# Editing a minibinder against a cupin barrel protein

The target is a Cupin 2 conserved barrel domain-containing protein from Gammaproteobacteria.

Target sequence: MSLQNILQTFAVINPNKQVSTEIADSSLYQRLNEDYNSFKGCELVSCYTFDKDWDSWEIHPAGDELVILMSGLVTFVIESGVETRETCLSKPGDYVVVPKGHWHTARLSKSSTVLFITPGEDTQHRSA

Starting binder sequence: SETKEVIEFLKKNPEKNGFMSLFFIRTLNAKGLDGVLEMLDYVKDEEFVKEFKKLVKKLLKEQ

This is the structural model for those sequences.
């Protein structure tokens, strides 16, 4: 059993609840595409640092997403029917659940490091 | 915008839309176009890579 750091090595939780570690290098996405059956039934545990507002909206039709602040200050904007809800993550450990099938985006007040648990299957984007 | 052009390109390639678009767009948001260009060196689809690199290099030149 070896120590991992989510900033450098991501994790995949497969449909059988087994965890694989995947170094977050430039070949990651091709490896995940090849090795996990188009990500059917999988969750990606990933971590990214952003310093500007997302210029797009994202949706995960395969399940709920957990979005957890590790550092910084970020507001997630989530559409729900005709309403839009904003949730500001301001303290390490703050989190929000993005429900399955809800468009969402992020507004950055400062450089922020965010941990995601994402049902990546069939994820879509639209421009802002 | 750069993001709009990348999204539109990905939608033209439905085998790459979906799961792969998560990584391209997350990388774009986190590391910019240079990060996307680095990813493309590892993608196994010559024609997709050729066309996407062409777009990314055009967008980098316009910055």
């Amino acid at each position: 059993m070896s120590l991992q750091n989510i900033l450098q090595t991501f994790a995949v939780i497969n449909p059988n609840k087994q965890v694989s570690t995947e170094i977050a290098d430039s070949s990651l996405y091709q490896r995940l595409n090849e090795d996990y059956n188009s990500f059917k039934g999988c969750e990606l545990v990933s971590c990214y640092t952003f310093d500007k507002d997302w210029d797009s909206w994202e949706i995960h039709p395969a399940g709920d997403e957990l979005v957890i602040l590790m550092s910084g200050l970020v507001t997630f904007v989530i559409e729900s029917g005709v309403e839009t809800r904003e949730t500001c993550l301001s303290k390490p450990g703050d989190y929000v659940v993005v429900p399955k099938g809800h468009w969402h985006t992020a507004r950055l007040s400062k450089s922020s490091t965010v941990l995601f648990i994402t049902p990546g299957e069939d994820t879509q984007h639209r421009s802002a | 915008s750069e993001t709009k052009e990348v999204i539109e390109f990905l939608k033209k390639n439905p085998e790459k839309n979906g799961f792969m678009s998560l990584f391209f767009i997350r990388t774009l948001n986190a590391k910019g176009l240079d990060g996307v260009l680095e990813m493309l060196d590892y993608v196994k689809d010559e024609e997709f890579v050729k066309e996407f690199k062409k777009l990314v290099k055009k967008l980098l030149k316009e910055q």

Every structure here, and every gain, loss or lack of change, is estimated by computation rather than measured.

## Design 1: I25Q

Q: What happens when Ile25, in the binder's second helix, becomes glutamine?

A: Predicted affinity falls with I25Q. Both side chains rest against target His125, but binder Lys11 loses its hydrogen bond to that residue's backbone. A hydrophobic side chain may cover the histidine ring better than a polar amide does. The starting design is retained.

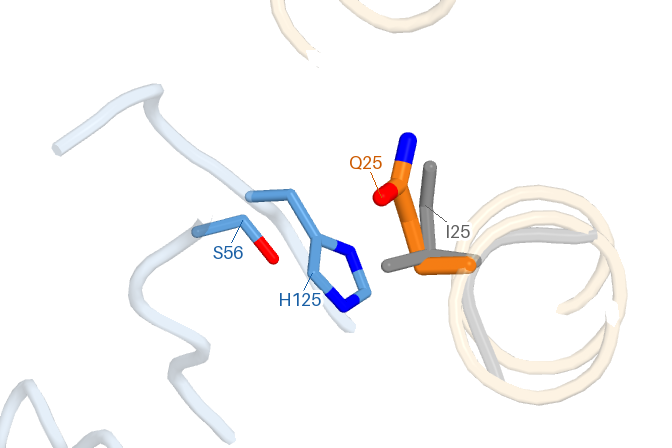
I25Q beside target Ser56 and His125, with the old side chain in gray, the new one in orange and target residues in blue. Here and below, any dashes link polar atoms that lie close in one sampled model; a bond that most other predictions lack is treated as absent in the text.

## Design 2: R26E

Q: What does reversing the charge of binder Arg26, in the second helix, do?

A: R26E is predicted to be severely damaging. Arginine lies against target Tyr48 and Phe116 and forms salt bridges with Glu58 and Glu65. Glutamate keeps only the Tyr48 contact and brings a negative charge close to Glu58, so repulsion is a likely cause. The edit is dropped.

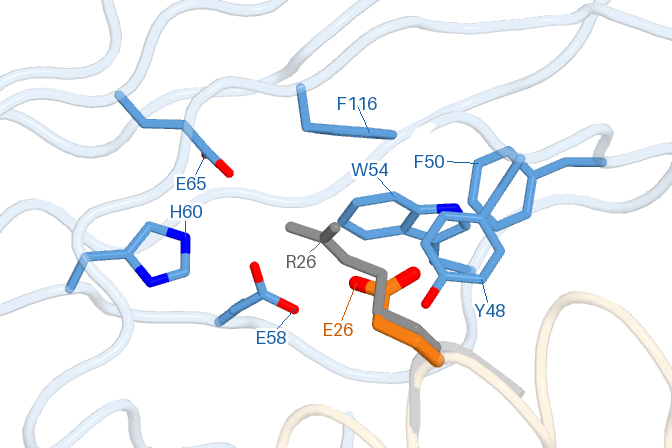
R26E among target Tyr48, Glu58, Glu65 and Phe116.

## Design 3: I7Q and F19L

Q: How does the binder fare with glutamine for Ile7 in its first helix and leucine for Phe19 in its second?

A: Together, I7Q and F19L leave predicted affinity about level. Gln7 stays against target His125 and Arg126 and hydrogen bonds to Ser127. Leu19 still meets target Leu32 and Phe39, trading Gly120 for Tyr29 and Asn33. Binder Lys11 and Asn17 lose hydrogen bonds, so gains and losses may cancel. Neither edit is kept.

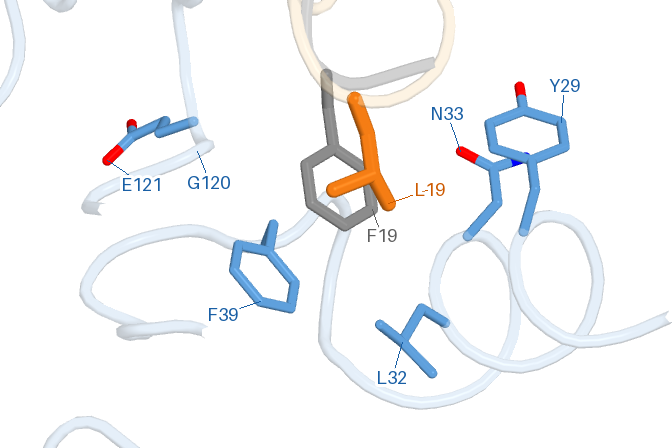
F19L with target Tyr29, Leu32, Asn33 and Phe39.

## Design 4: F19A and I25T

Q: What if binder Phe19 becomes alanine while Ile25 becomes threonine?

A: The design with F19A and I25T is expected to be a weaker binder. Ala19 retains target Phe39 and makes a backbone hydrogen bond with Gly120, but no longer reaches Leu32. Thr25 remains against target His125. Both edits remove hydrophobic surface, and either could be responsible. Both are set aside.

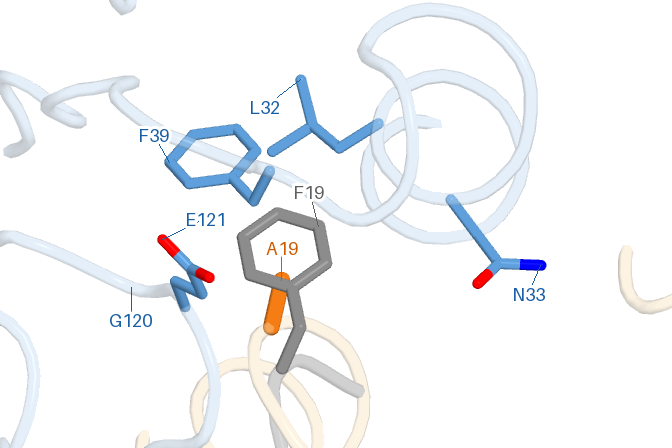
F19A with target Leu32, Phe39 and Gly120.

## Design 5: R26Q

Q: How does a neutral glutamine compare with binder Arg26?

A: R26Q is predicted to be tolerated, with no real change. The salt bridges to target Glu58 and Glu65 disappear, and Gln26 settles against the target's aromatic Tyr48, Phe50 and Trp54. This suggests that the bridges are replaceable, and that R26E suffers mainly from its added negative charge. Arginine stays.

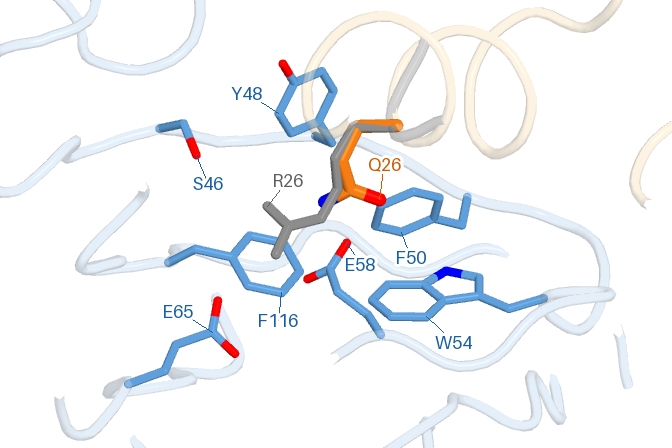
R26Q among target Tyr48, Phe50, Trp54, Glu58 and Glu65.

## Design 6: N29H

Q: What comes of replacing Asn29, further along the binder's second helix, with histidine?

A: Predicted affinity rises with N29H. Histidine keeps asparagine's contacts with target Phe50 and Trp54 and adds a hydrogen bond to Ser56. Its ring probably suits this spot by offering a flat face to aromatic neighbours and a nitrogen to a polar one. This becomes the best design so far, and N29H is carried forward.

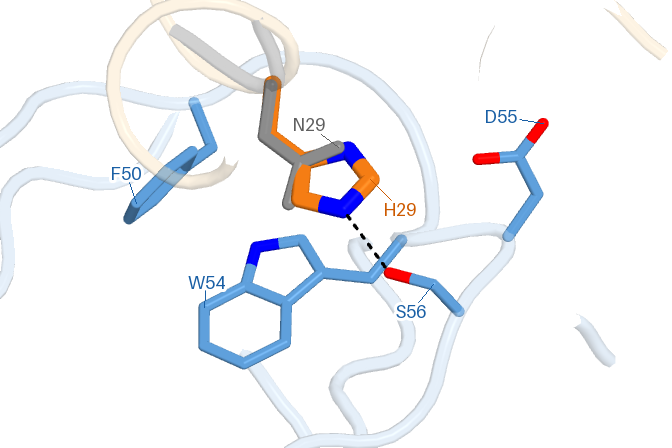
N29H beside target Phe50, Trp54 and Ser56.

## Design 7: S21R

Q: What is the effect of arginine in place of Ser21, in the binder's second helix?

A: S21R is predicted to be damaging relative to the best design so far. Serine hydrogen bonds to target His125, whereas arginine only grazes Thr123, Gln124 and His125. Binder Asn17 also loses its hydrogen bond to target Gln124. The long side chain seems unable to reproduce serine's close polar contact, and the edit is discarded.

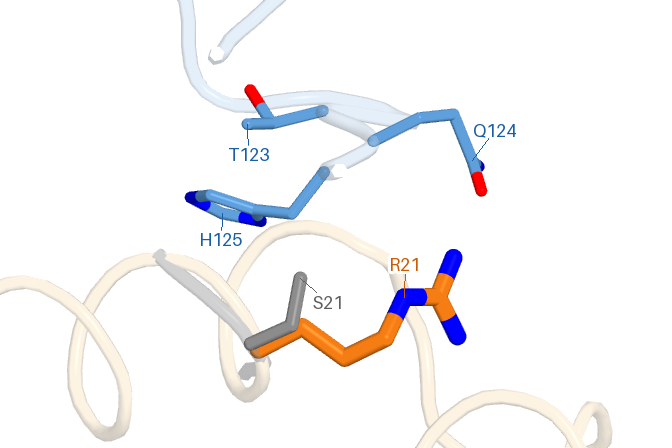
S21R beside target Thr123, Gln124 and His125.

## Design 8: N17D

Q: Does it matter if Asn17, in the loop before the binder's second helix, becomes aspartate?

A: N17D makes little difference to predicted affinity. The hydrogen bond to target Gln124 gives way to a marginal contact, which suggests that this bond contributes little and is unlikely to explain the S21R result. The edit is not adopted.

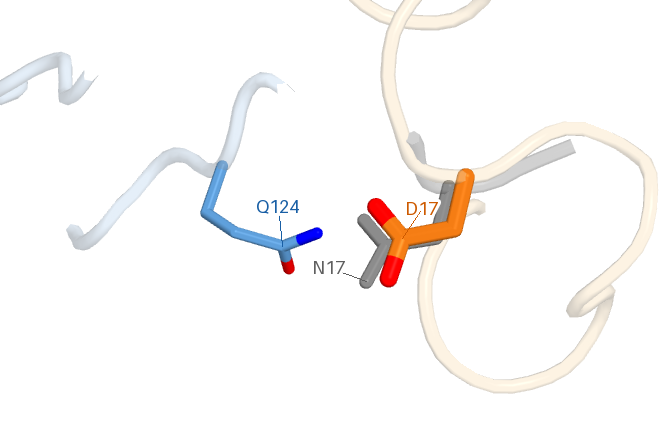
N17D next to target Gln124.

## Design 9: M20N

Q: What happens when Met20, in the binder's second helix, becomes the shorter, polar asparagine?

A: With M20N, expected binding is about the same. Methionine leans on target Tyr29 and Asn33; asparagine instead meets Thr123 and hydrogen bonds to the Gly120 backbone. The new contacts may compensate for the old ones. Methionine is retained.

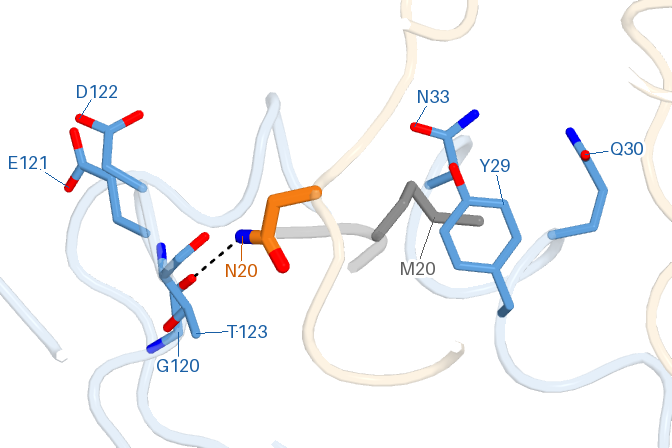
M20N with target Tyr29, Asn33, Gly120 and Thr123.

## Design 10: T3H and T27M

Q: How does the binder respond to histidine for Thr3 in its first helix and methionine for Thr27 in its second?

A: Predicted affinity falls sharply with T3H and T27M. His3 touches and hydrogen bonds to target Asp55 just as threonine does, and position 27 has no lasting target contact in either form. Binder Ala30 loses touch with target Tyr48, but the contacts do not explain so large a fall or show which edit causes it. Both are dropped.

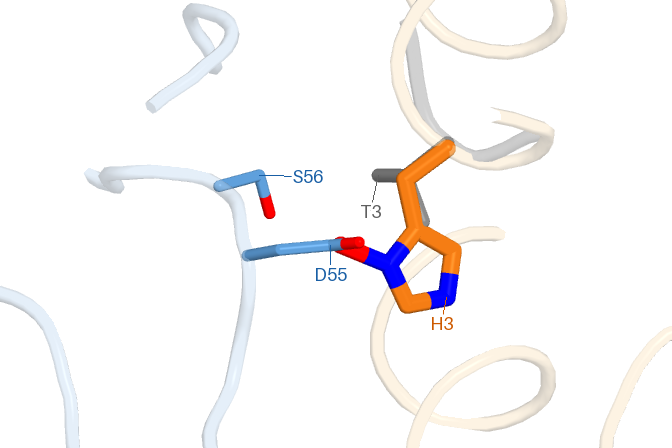
T3H beside target Asp55 and Ser56.

## Design 11: A30G

Q: What does removing the methyl group of Ala30, in the binder's second helix, do?

A: A30G is expected to give a weaker binder. Alanine sits against target Tyr48 and Phe50, while glycine only brushes Thr49 and Phe50. The methyl probably fills a useful space by the rings, and glycine may also loosen the helix. Alanine stays.

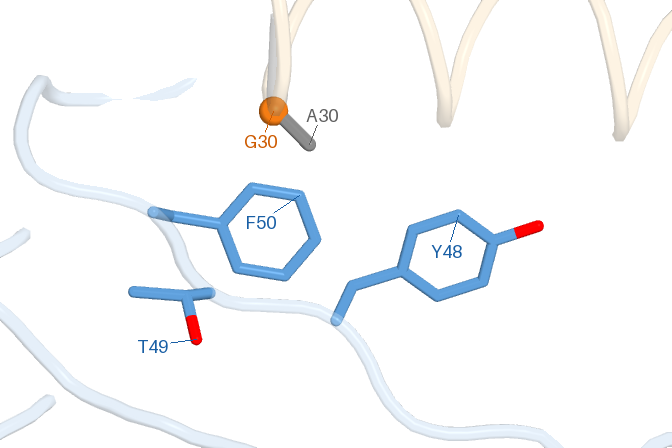
A30G beside target Tyr48, Thr49 and Phe50.

## Design 12: L10F and M39S

Q: What if Leu10 in the binder's first helix becomes phenylalanine and Met39 in its third becomes serine?

A: The pairing of L10F and M39S is predicted to be advantageous. Neither residue at position 10 makes a persistent target contact, and Ser39 gives up methionine's contact with target Tyr29, only skimming Ser26. Elsewhere, binder Ile7, Phe19 and Glu38 gain contacts with target Ser127, Leu44 and Ser26, respectively, while binder Phe23 loses target Leu44 and binder Lys44 loses target Gln30.

The binder may seat itself a little differently, but the contacts offer no clear explanation, and neither edit can be credited alone. Both join N29H in the best design so far.

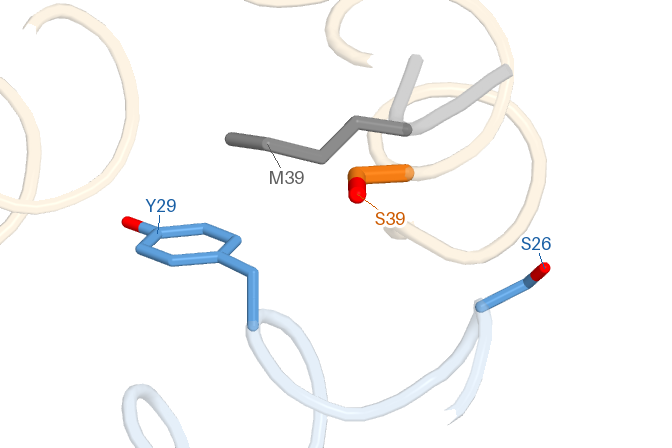
M39S with target Ser26 and Tyr29.

## Design 13: N17G and F23W

Q: What follows from glycine at the binder's loop residue Asn17 and tryptophan at Phe23 in its second helix?

A: A much weaker binder is expected from N17G with F23W. Gly17 loses contact with target Gln124. Trp23 keeps target Leu28 and Tyr29 but exchanges Leu32 for Tyr48. The larger ring may fit this hydrophobic patch poorly, or glycine may make the loop too flexible. Neither edit is carried forward.

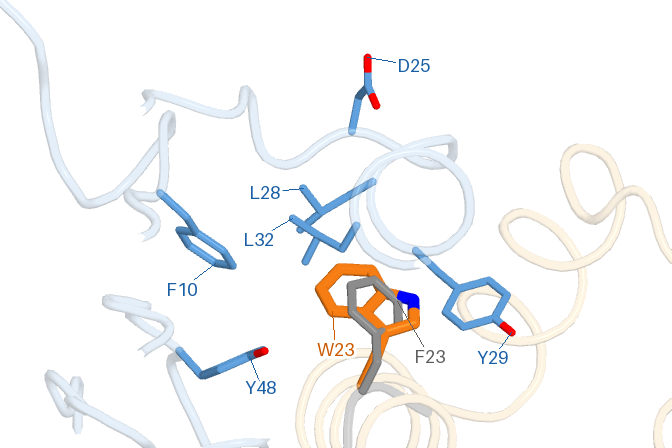
F23W among target Leu28, Tyr29, Leu32 and Tyr48.

## Design 14: N17D and F23Y

Q: How do aspartate and tyrosine fare at those same binder positions?

A: N17D with F23Y is predicted to be tolerated, about matching the best design so far. Asp17 makes only faint contact with target Thr123 and Gln124. Tyr23 holds target Leu28 and Tyr29 but loses Leu32, while binder Lys11 gains hydrogen bonds to target Gln124 and the His125 backbone. Losing Leu32 alone therefore seems insufficient to explain the previous result. The pair is not kept.

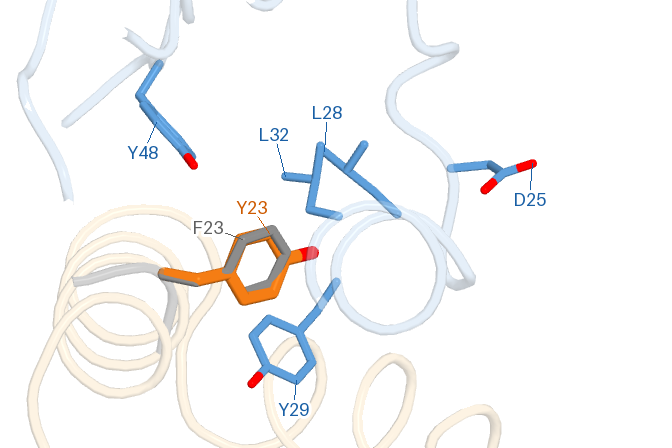
F23Y among target Leu28, Tyr29 and Leu32.

## Design 15: M20Y and A30S

Q: What happens with tyrosine for Met20 and serine for Ala30, both in the binder's second helix?

A: Predicted affinity falls steeply with M20Y and A30S. Tyr20 keeps target Tyr29 and adds a hydrogen bond to Asn33. Ser30 keeps target Tyr48 and Phe50 and bonds to the Thr49 backbone. Binder Phe19 loses a contact with target Gly120, but the contacts leave the size of the fall unexplained. Tyrosine's bulk or the cost of burying a hydroxyl might outweigh the new bonds. Both edits are discarded.

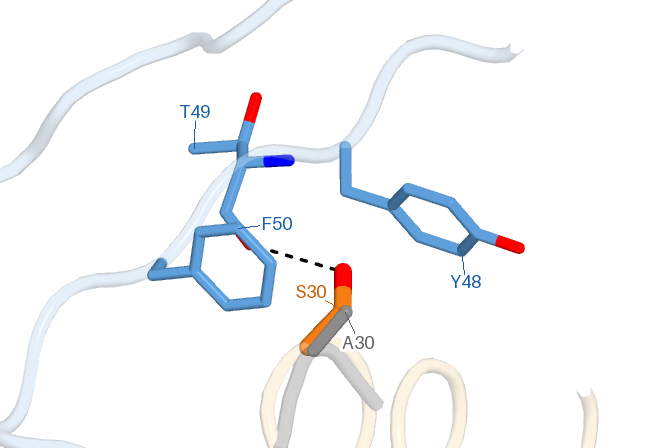
A30S beside target Tyr48, Thr49 and Phe50.

## Design 16: Y42F

Q: What does removing the hydroxyl of Tyr42, in the binder's third helix, do?

A: Y42F is predicted to be neutral. Either ring lies against target Ser26 and Ser27, so the hydroxyl appears dispensable. Binder Glu38 loses its contact with target Ser26 at no evident cost. Tyrosine remains.

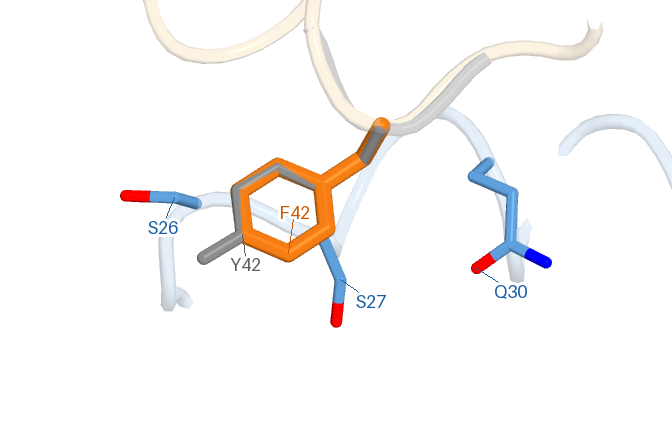
Y42F with target Ser26, Ser27 and Gln30.

## Design 17: G18H and L22T

Q: What if the binder's loop residue Gly18 becomes histidine and Leu22, in its second helix, becomes threonine?

A: G18H and L22T together are predicted to be highly damaging. Gly18 makes a backbone-to-backbone hydrogen bond with target Thr123, which His18 replaces with a contact to Asp122. Leu22 fits against target Thr118 and Thr123, whereas the shorter Thr22 scarcely reaches the target. Either loss could matter, and neither edit is kept.

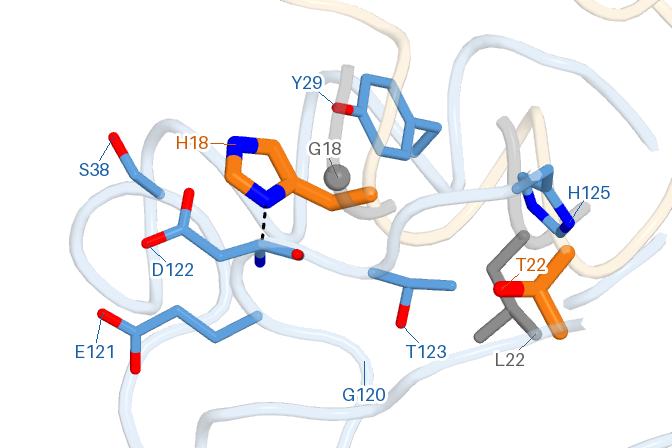
L22T and G18H with target Asp122, Thr123 and His125.

## Design 18: K4L and G18F

Q: How does the binder fare with leucine for Lys4 in its first helix and phenylalanine for Gly18?

A: With K4L and G18F, the design is expected to be a far weaker binder. Leu4 preserves the contact with target Ser127. Phe18, like His18, meets target Asp122 and loses the backbone bond to Thr123. The repeated pattern suggests that bulk here prevents the backbones from approaching, although neither design isolates position 18. Both edits are dropped.

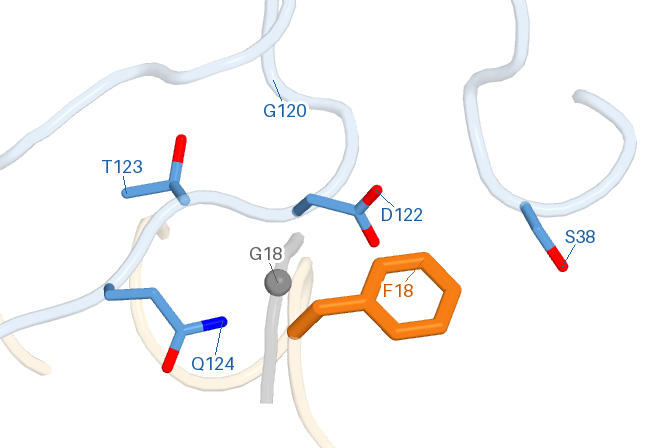
G18F with target Gly120, Asp122 and Thr123.

## The best design overall

Design 12, carrying L10F, N29H and M39S, is the best overall. It is predicted to bind more strongly than the starting design, and its interface is modelled with confidence.

Final binder sequence: SETKEVIEFFKKNPEKNGFMSLFFIRTLHAKGLDGVLESLDYVKDEEFVKEFKKLVKKLLKEQ

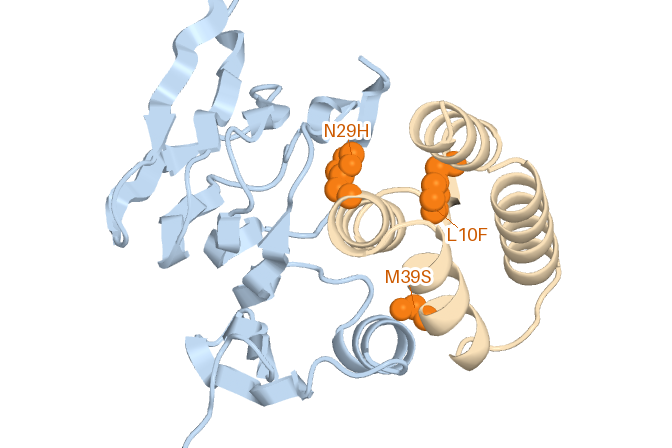
The whole final complex, with the target in pale blue, the binder in pale orange and the side chains changed by L10F, N29H and M39S as orange spheres.

## What this target wants from a binder

The binder's second helix carries most of the modelled interface. Facing target Tyr48, Phe50 and Trp54, the predictions favor histidine at binder position 29, where it also bonds to target Ser56, and alanine at 30. Position 26 accepts arginine or glutamine, but a negative charge near target Glu58 is strongly disfavored.

Against target Leu28, Tyr29, Leu32 and Phe39, the predictions favor sizeable hydrophobic side chains at binder positions 19 and 23. Phenylalanine serves at both, with Leu19 and Tyr23 each tolerated in a paired edit. Along target Thr123 to His125, they favor keeping the binder's small Gly18 and Ser21 for close hydrogen bonds, and its Leu22 and Ile25 for hydrophobic cover. Binder Phe10 and Ser39 are favored as a pair, while N17D, M20N and Y42F make little difference.

The predictions argue against arginine at binder position 21, glutamine at 25 and glycine at 30. Bulk at 18, smaller residues such as Ala19 and Thr22, and tryptophan at 23 also look risky, though the evidence comes only from paired edits. The combinations T3H with T27M and M20Y with A30S are strongly disfavored, and the latter shows that extra hydrogen bonds do not by themselves raise predicted affinity.